Biochemist: The target is a DUF6398 domain-containing protein from Bacillales.

Target sequence: MKDPKMLEKKEQLLQLVRGFCQEYLDEDYGQLSCKMVEKLGRKRTVPFMSGKLEIWAAGIIHAIGTINFLFDKSFEPYVSVHDICEYYGAAQSTTSQKSKLLRDMFKMGHFGGEFATQVSEQNNPFNKLISVNGIIVSDDFFEK

Starting nanobody, numbered sequentially along the chain: EVQLVESGGGLVQAGGSLRLSCVASGITLSDRSNAWYRQPPGNERDWVATIGSDFTIYADSVKGRFTVSRDNAKNTLYLQMNSLEPEDTATYYCWDFRNRIWGQGTLVTVSS

Folding the sequences together gives this model.
């Protein structure tokens, strides 16, 4: 039987990550962030039942951003770590620690994983074929 | 004009350490995402580690043993490799995501 308190916290966390992604990012980040919240809520010991939900939201955005080049000004989309921390009222060190915990928990790395954005897959040095909205195209489609 | 030049490879016994360097010219490494890749003999080139302005990320096979770092004053990317295993034998390449440029590679051989 699902805990009503957990379901309430999960919905609050979903709304927190959606808010940032809708305002500053895109639908791909929104969907990936919500996917991570759902996976956390399915664990036997649900991590976000303790601690501030804003810190969890900041950590989630930071974790997904880290593997998708979010903090690299030479790519789009771009936001700074400061922007995430200011939005959620979280310290940068606390956000970074939570982000690393999440990246370790889900074994997050570049390219091909369940939290990779479509745009970031174009940065794979070996990617000759990519999926765009379920349609497979050559990676040179975007280089020209 | 843009170049990445790796150095520091060599022969090392299992359990040993090496530090690789990648010196960039024609670009500035600060605030960029750069990576180390490696190509074992007879195999494809695989991702090892990435460093950006505020993060580092590692492949599972090297976590806890390898550390990527950057010295902006020297425009140089480093890979500190500890507790080396024979499976780490490969040519190691530096990669710049923005310009899509490889270095020439430096060979690391780990003997048992």
């Amino acid at each position: 039987m699902k805990d009503p308190k957990m379901l309430e916290k999960k919905e609050q966390l979903l709304q927190l990550v959606r808010g940032f992604c809708q305002e500053y990012l895109d639908e791909d980040y929104g969907q990936l962030s919500c996917k991570m919240v759902e996976k956390l809520g399915r664990k036997r010991t649900v991590p976000f039942m303790s601690g501030k939900l804003e810190i969890w939201a900041a950590g989630i955005i930071h974790a997904i951003g880290t593997i998708n080049f979010l903090f690299d000004k030479s790519f789009e989309p771009y936001v700074s770590v400061h922007d995430i921390c200011e939005y959620y009222g979280a310290a940068q060190s606390t956000t970074s620690q939570k982000s690393k915990l999440l990246r370790d928990m889900f074994k997050m790395g570049h390219f091909g994983g369940e939290f990779a954005t479509q745009v970031s897959e174009q940065n794979n040095p070996f990617n000759k074929l990519i999926s765009v909205n379920g349609i497979i195209v050559s990676d040179d489609f975007f280089e020209k | 004009e843009v170049q990445l030049v790796e150095s520091g490879g060599g022969l090392v016994q299992a359990g040993g350490s090496l530090r690789l360097s990648c010196v960039a010219s024609g670009i500035t490494l600060s605030d960029r995402s750069n990576a180390w890749y490696r190509q074992p003999p007879g195999n494809e080139r695989d991702w090892v580690a990435t460093i950006g302005s505020d993060f580092t990320i590692y492949a599972d096979s090297v976590k806890g043993r390898f550390t990527v770092s950057r010295d902006n004053a020297k425009n140089t990317l480093y890979l500190q490799m500890n507790s080396l295993e024979p499976e780490d034998t490969a040519t190691y390449y530096c990669w710049d995501f923005r310009n899509r440029i490889w270095g020439q590679g430096t060979l690391v051989t780990v003997s048992s």

Structural biologist: All structures and binding effects here are computed, not measured.

Biochemist: What does W95->V, in the binder's CDR3, do?

Structural biologist: It makes binding less likely, by the model. Valine still meets target P125, but the binder shifts, losing contacts made by its Y37, W47 and I57. Valine may be too short to hold the arrangement.

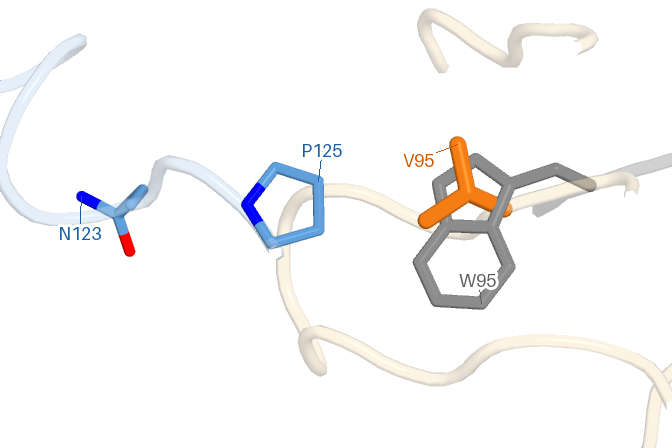
W95->V beside target N123 and P125, with the old side chain gray, the new orange and target residues blue. Throughout, dashed lines are the polar contacts of just the one model drawn; only those that persist from model to model count as bonds in the text.

Biochemist: And S53->D with D54->G, in CDR2?

Structural biologist: The predicted chance of binding hardly moves, so the starting design remains our template, the best so far. Binder position 53 grazes target F71 either way. Glycine gives up the aspartate's contact with target V81, which seems dispensable.

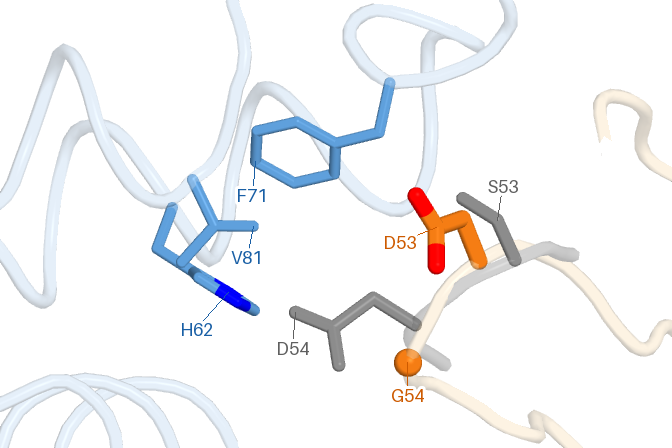
S53->D and D54->G near target H62, F71 and V81.

Biochemist: What about S33->W in CDR1?

Structural biologist: The variant is far less likely to bind, by the model, and has no reliable placement. Serine sits against target F69 and hydrogen-bonds to target D72, probably leaving no room for an indole.

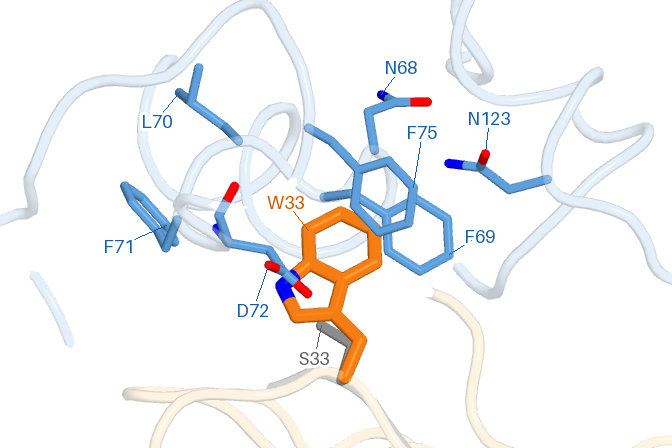
S33->W laid onto the template's pose, near target F69, F71 and D72.

Biochemist: How does R98->D in CDR3 fare?

Structural biologist: Binding becomes much less likely in the prediction. Arginine rests on target S74, whereas the aspartate variant cannot be placed with confidence. A short acidic side chain may lack the reach, or be repelled by target D72.

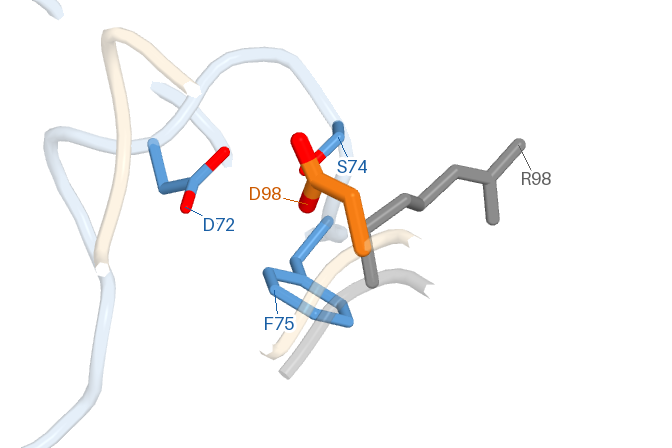
R98->D laid onto the template's pose, near target D72, S74 and F75.

Biochemist: Suppose S33->I, F55->W and T56->Q come together.

Structural biologist: The model finds binding far less likely, with no dependable pose. In the template, binder S33 bonds to target D72, binder F55 lies against target T66 and F71, and binder T56 brushes target R103. All three grow, so crowding is plausible, but no single mutation can be blamed.

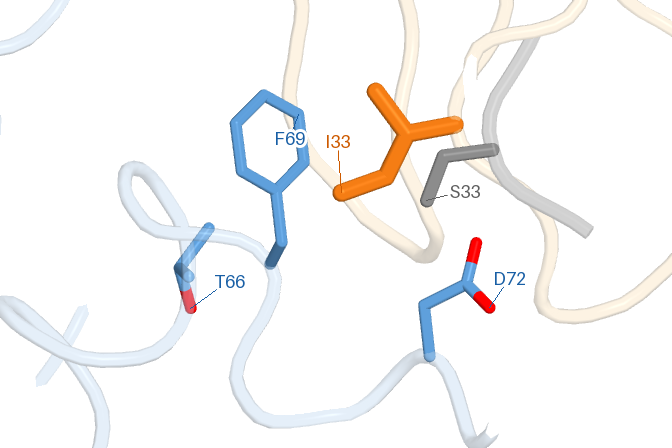
S33->I near target T66, F69 and D72.

Biochemist: And T50->V in CDR2 with R98->A?

Structural biologist: That pair is much less likely to bind, by the model. Valine lacks the hydroxyl for threonine's hydrogen bond to target H110 and meets target F111 instead. Alanine touches target F75 rather than S74, and the binder shifts. Either loss could matter.

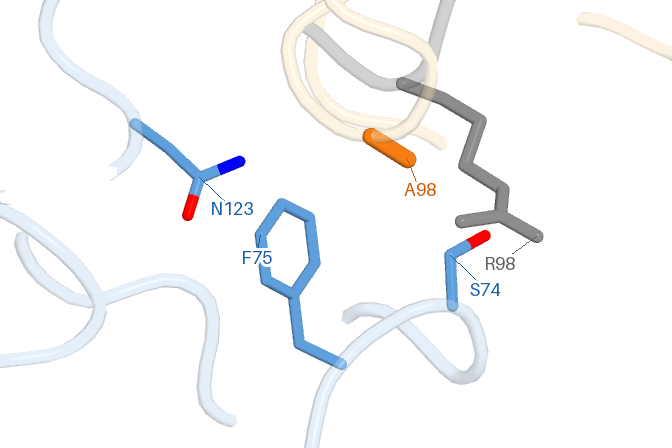
R98->A near target S74, F75 and N123.

Biochemist: What happens with W95->L?

Structural biologist: Binding is predicted to be more likely, and this becomes the template. Leucine keeps the contact with target P125, while binder F97 gains packing against target H110 and a backbone hydrogen bond to target N123. Binder S33, Y37 and W47 give up some contact. Perhaps leucine offers reach that valine lacks while letting CDR3 settle.

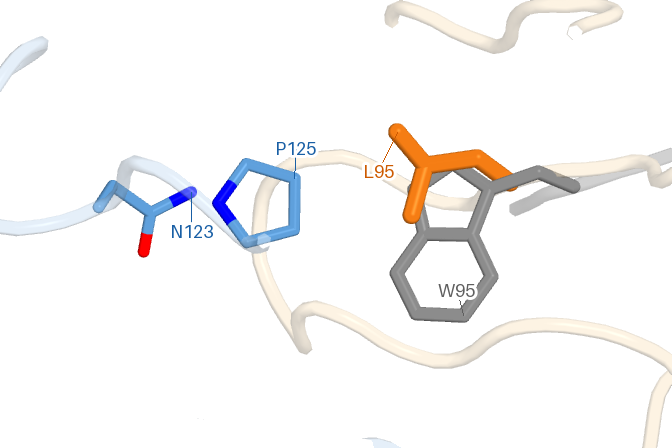
W95->L beside target N123 and P125.

Biochemist: The next round combines R32->Y, G52->I and L95->W.

Structural biologist: Together they make binding more likely, by the model, and all carry forward, restoring tryptophan. In CDR1, tyrosine rests against target S74, which arginine only grazes. In CDR2, isoleucine reaches target F69 and F71, where glycine makes no lasting contact. The lost contacts of binder S33, Y37 and W47 return. Burying those target rings plausibly helps, though no mutation is isolated.

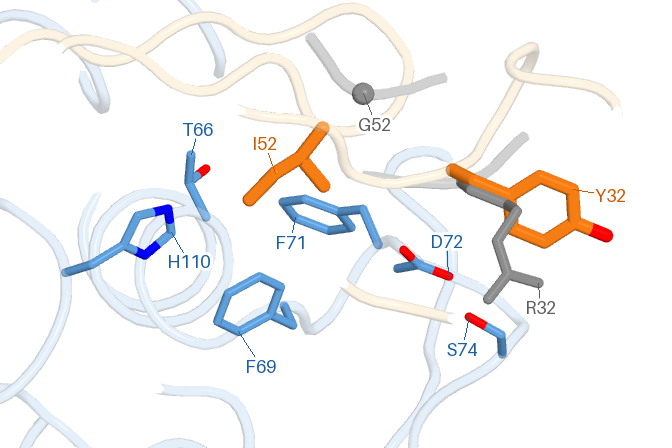
G52->I and R32->Y near target F69, F71, D72 and S74.

Biochemist: What of Y32->Q, I57->T and W95->V?

Structural biologist: The modelled likelihood of binding drops sharply, and no trustworthy pose emerges. In the template, binder Y32 meets target S74, binder I57 meets target I67, R103 and H110, and binder W95 covers target P125. Shrinking all three probably removes too much nonpolar surface.

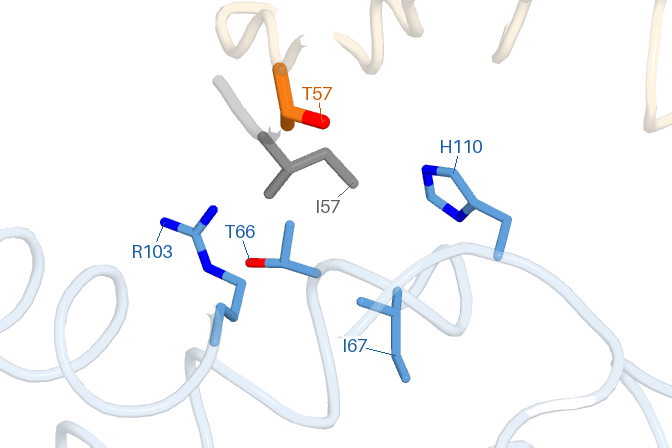
I57->T near target T66, I67, R103 and H110.

Biochemist: And Y32->K alone?

Structural biologist: It is less likely to bind, by the model. Lysine loses the packing against target S74 and only skims target D72. A ring seems to suit this spot better than a flexible, positive chain.

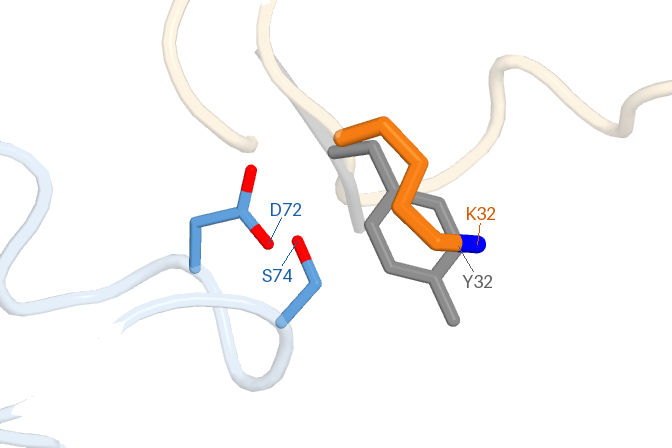
Y32->K beside target D72 and S74.

Biochemist: How about I57->L in CDR2?

Structural biologist: The model rates binding as less likely. Leucine keeps target I67 and H110 but loses target R103. Since the two side chains are isomers, branching probably matters here.

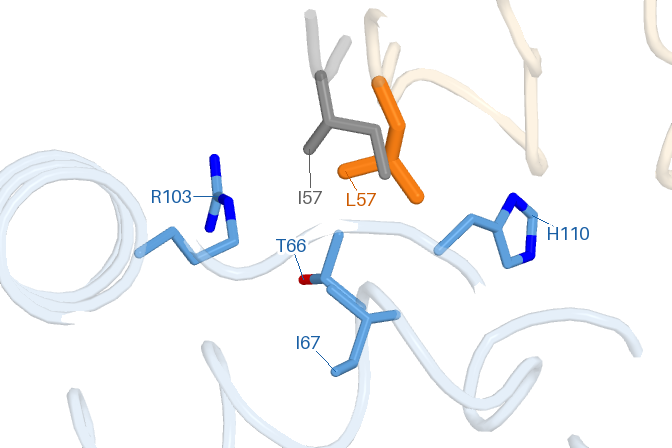
I57->L near target I67, R103 and H110.

Biochemist: What does F55->V do in that loop?

Structural biologist: It gives a new template, predicted to be more likely to bind. Phenylalanine touches target H62, F71 and V81, while valine sits against target H62 and T66. The smaller side chain may fit more snugly against that helix.

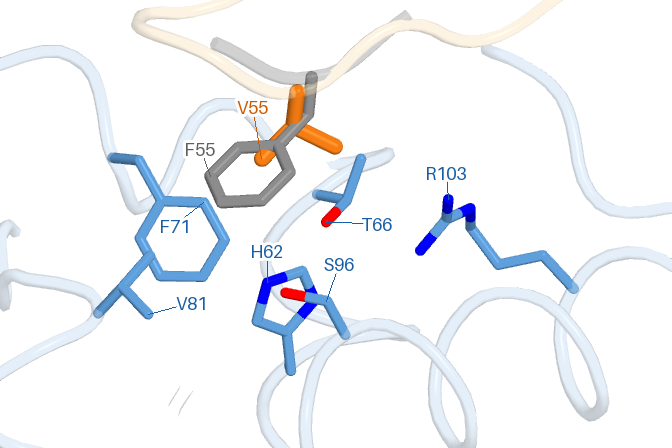
F55->V near target H62, T66, F71 and V81.

Biochemist: And S30->G in CDR1 with F97->Y in CDR3?

Structural biologist: By the model, binding is more likely, so both join the template. The contacts don't explain why. Binder position 30 stays off the target, tyrosine meets target F69, F75, F111 and N123 just as phenylalanine does, and binder I57 loses target R103 and H110.

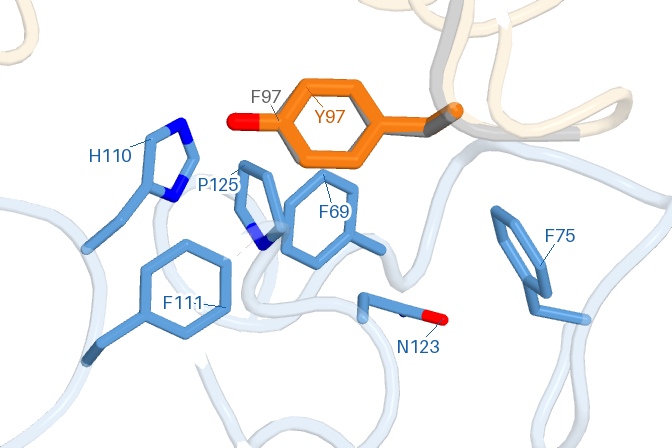
F97->Y among target F69, F75, F111 and N123.

Biochemist: What comes of T50->K, Y97->W and R98->F?

Structural biologist: Binding is far less likely in the model, and the binder sits differently. Lysine trades target H110 for the backbone of target E86 and Y87. Tryptophan leaves the phenylalanine cluster for target Y24 and Y87, and binder F98 finds no stable partner. The original site apparently cannot accommodate this combination.

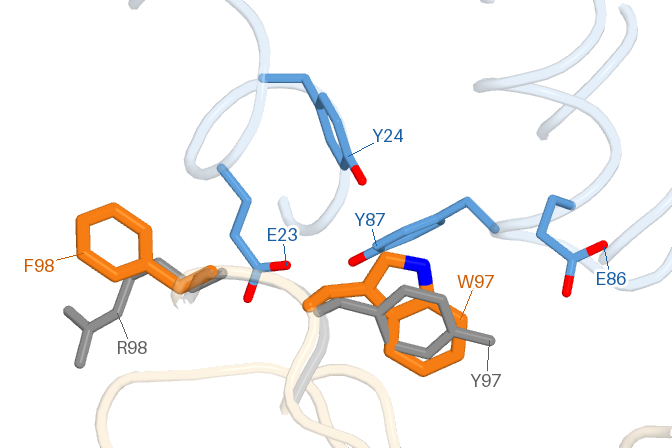
Y97->W and R98->F near target Y24, E86 and Y87, with the old binder laid onto the new pose.

Biochemist: And S53->Y with Y97->K?

Structural biologist: This variant is much less likely to bind, by the model, and its placement is uncertain. Lysine would put a charge where binder Y97 sits among target phenylalanines, which is probably costly. Extra bulk at binder position 53, beside target F71, may contribute.

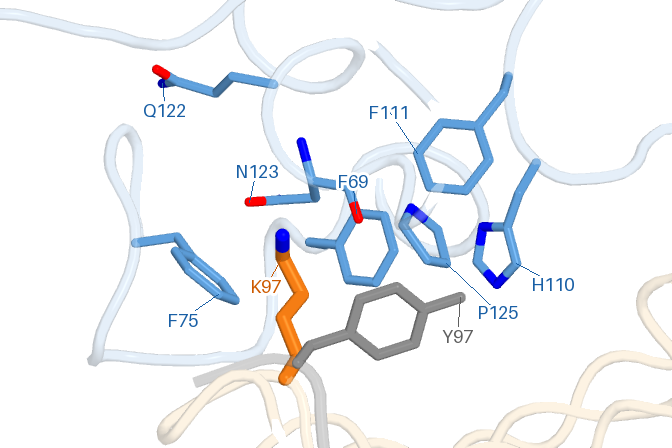
Y97->K laid onto the template's pose, among target F69, F75 and F111.

Biochemist: How does I57->Y fare?

Structural biologist: The computed chance of binding falls. Tyrosine keeps target T66 and I67 and adds packing and a hydrogen bond to target H110, so the contacts alone don't explain the decline.

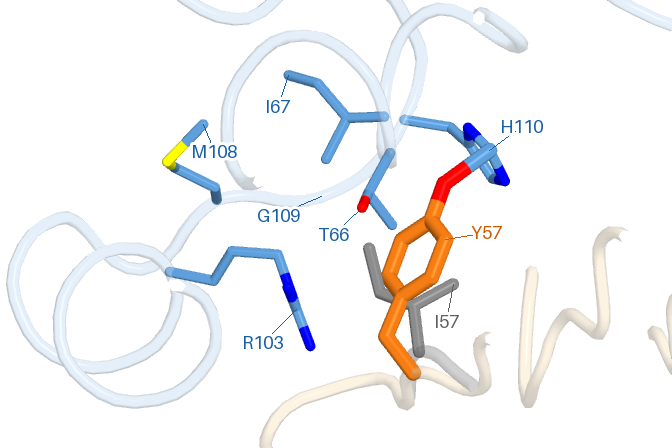
I57->Y near target T66, I67 and H110.

Biochemist: And R98->K?

Structural biologist: Binding is about equally likely, by the model, and the template keeps arginine. Both residues rest on target S74. Given the aspartate result, a long, positive side chain seems to be what counts.

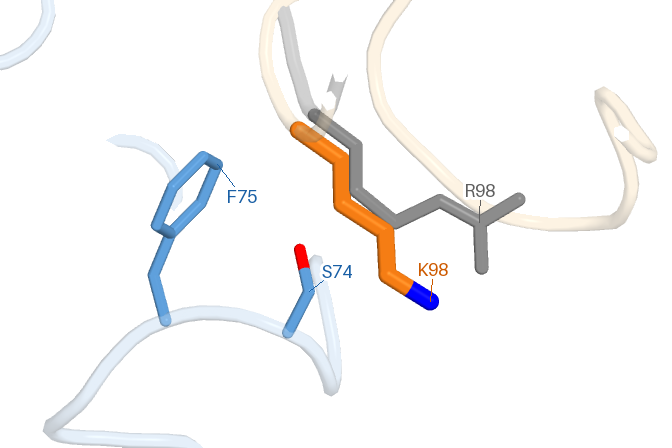
R98->K beside target S74 and F75.

Biochemist: Which design comes out best overall?

Structural biologist: The one carrying S30->G, R32->Y, G52->I, F55->V and F97->Y. By the model, it is far more likely to bind than the start, and its interface is predicted with confidence.

Its sequence: EVQLVESGGGLVQAGGSLRLSCVASGITLGDYSNAWYRQPPGNERDWVATIISDVTIYADSVKGRFTVSRDNAKNTLYLQMNSLEPEDTATYYCWDYRNRIWGQGTLVTVSS

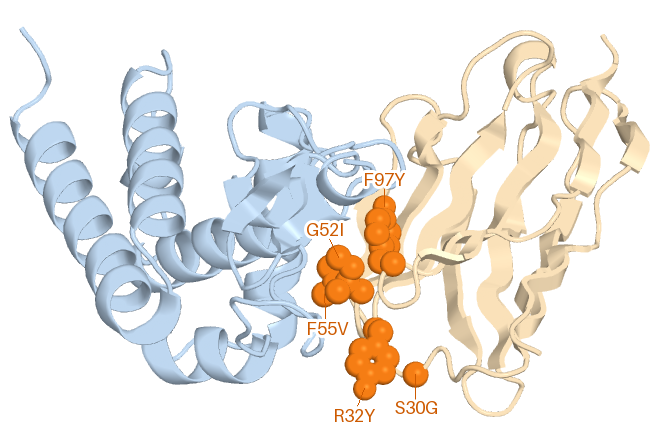
The final complex, with the target pale blue, the binder pale orange and side chains that differ from the start as orange spheres.

Biochemist: So what does this target want from a binder?

Structural biologist: The predictions favor covering its nonpolar patches. Binder Y97 sits among target F69, F75 and F111, and binder I52 covers target F69 and F71. Binder Y37, R45, W95 and W102 enclose target P125 and F126, with leucine also suiting binder position 95. Along the target helix bearing H62, T66 and I67, they favor the binder's compact, beta-branched V55 and I57.

At the polar contacts, they favor keeping the binder's small S33 and T50, which hydrogen-bond to target D72 and H110 respectively. Target S74 is best flanked by binder Y32 and an arginine or lysine at binder position 98.

In the binder, the predictions disfavor bulk at 33, lysine at 32, leucine or tyrosine at 57, valine at 95 and aspartate at 98. Replacing T50, or putting lysine or tryptophan at 97, also looks risky, though those mutations appear only in combinations.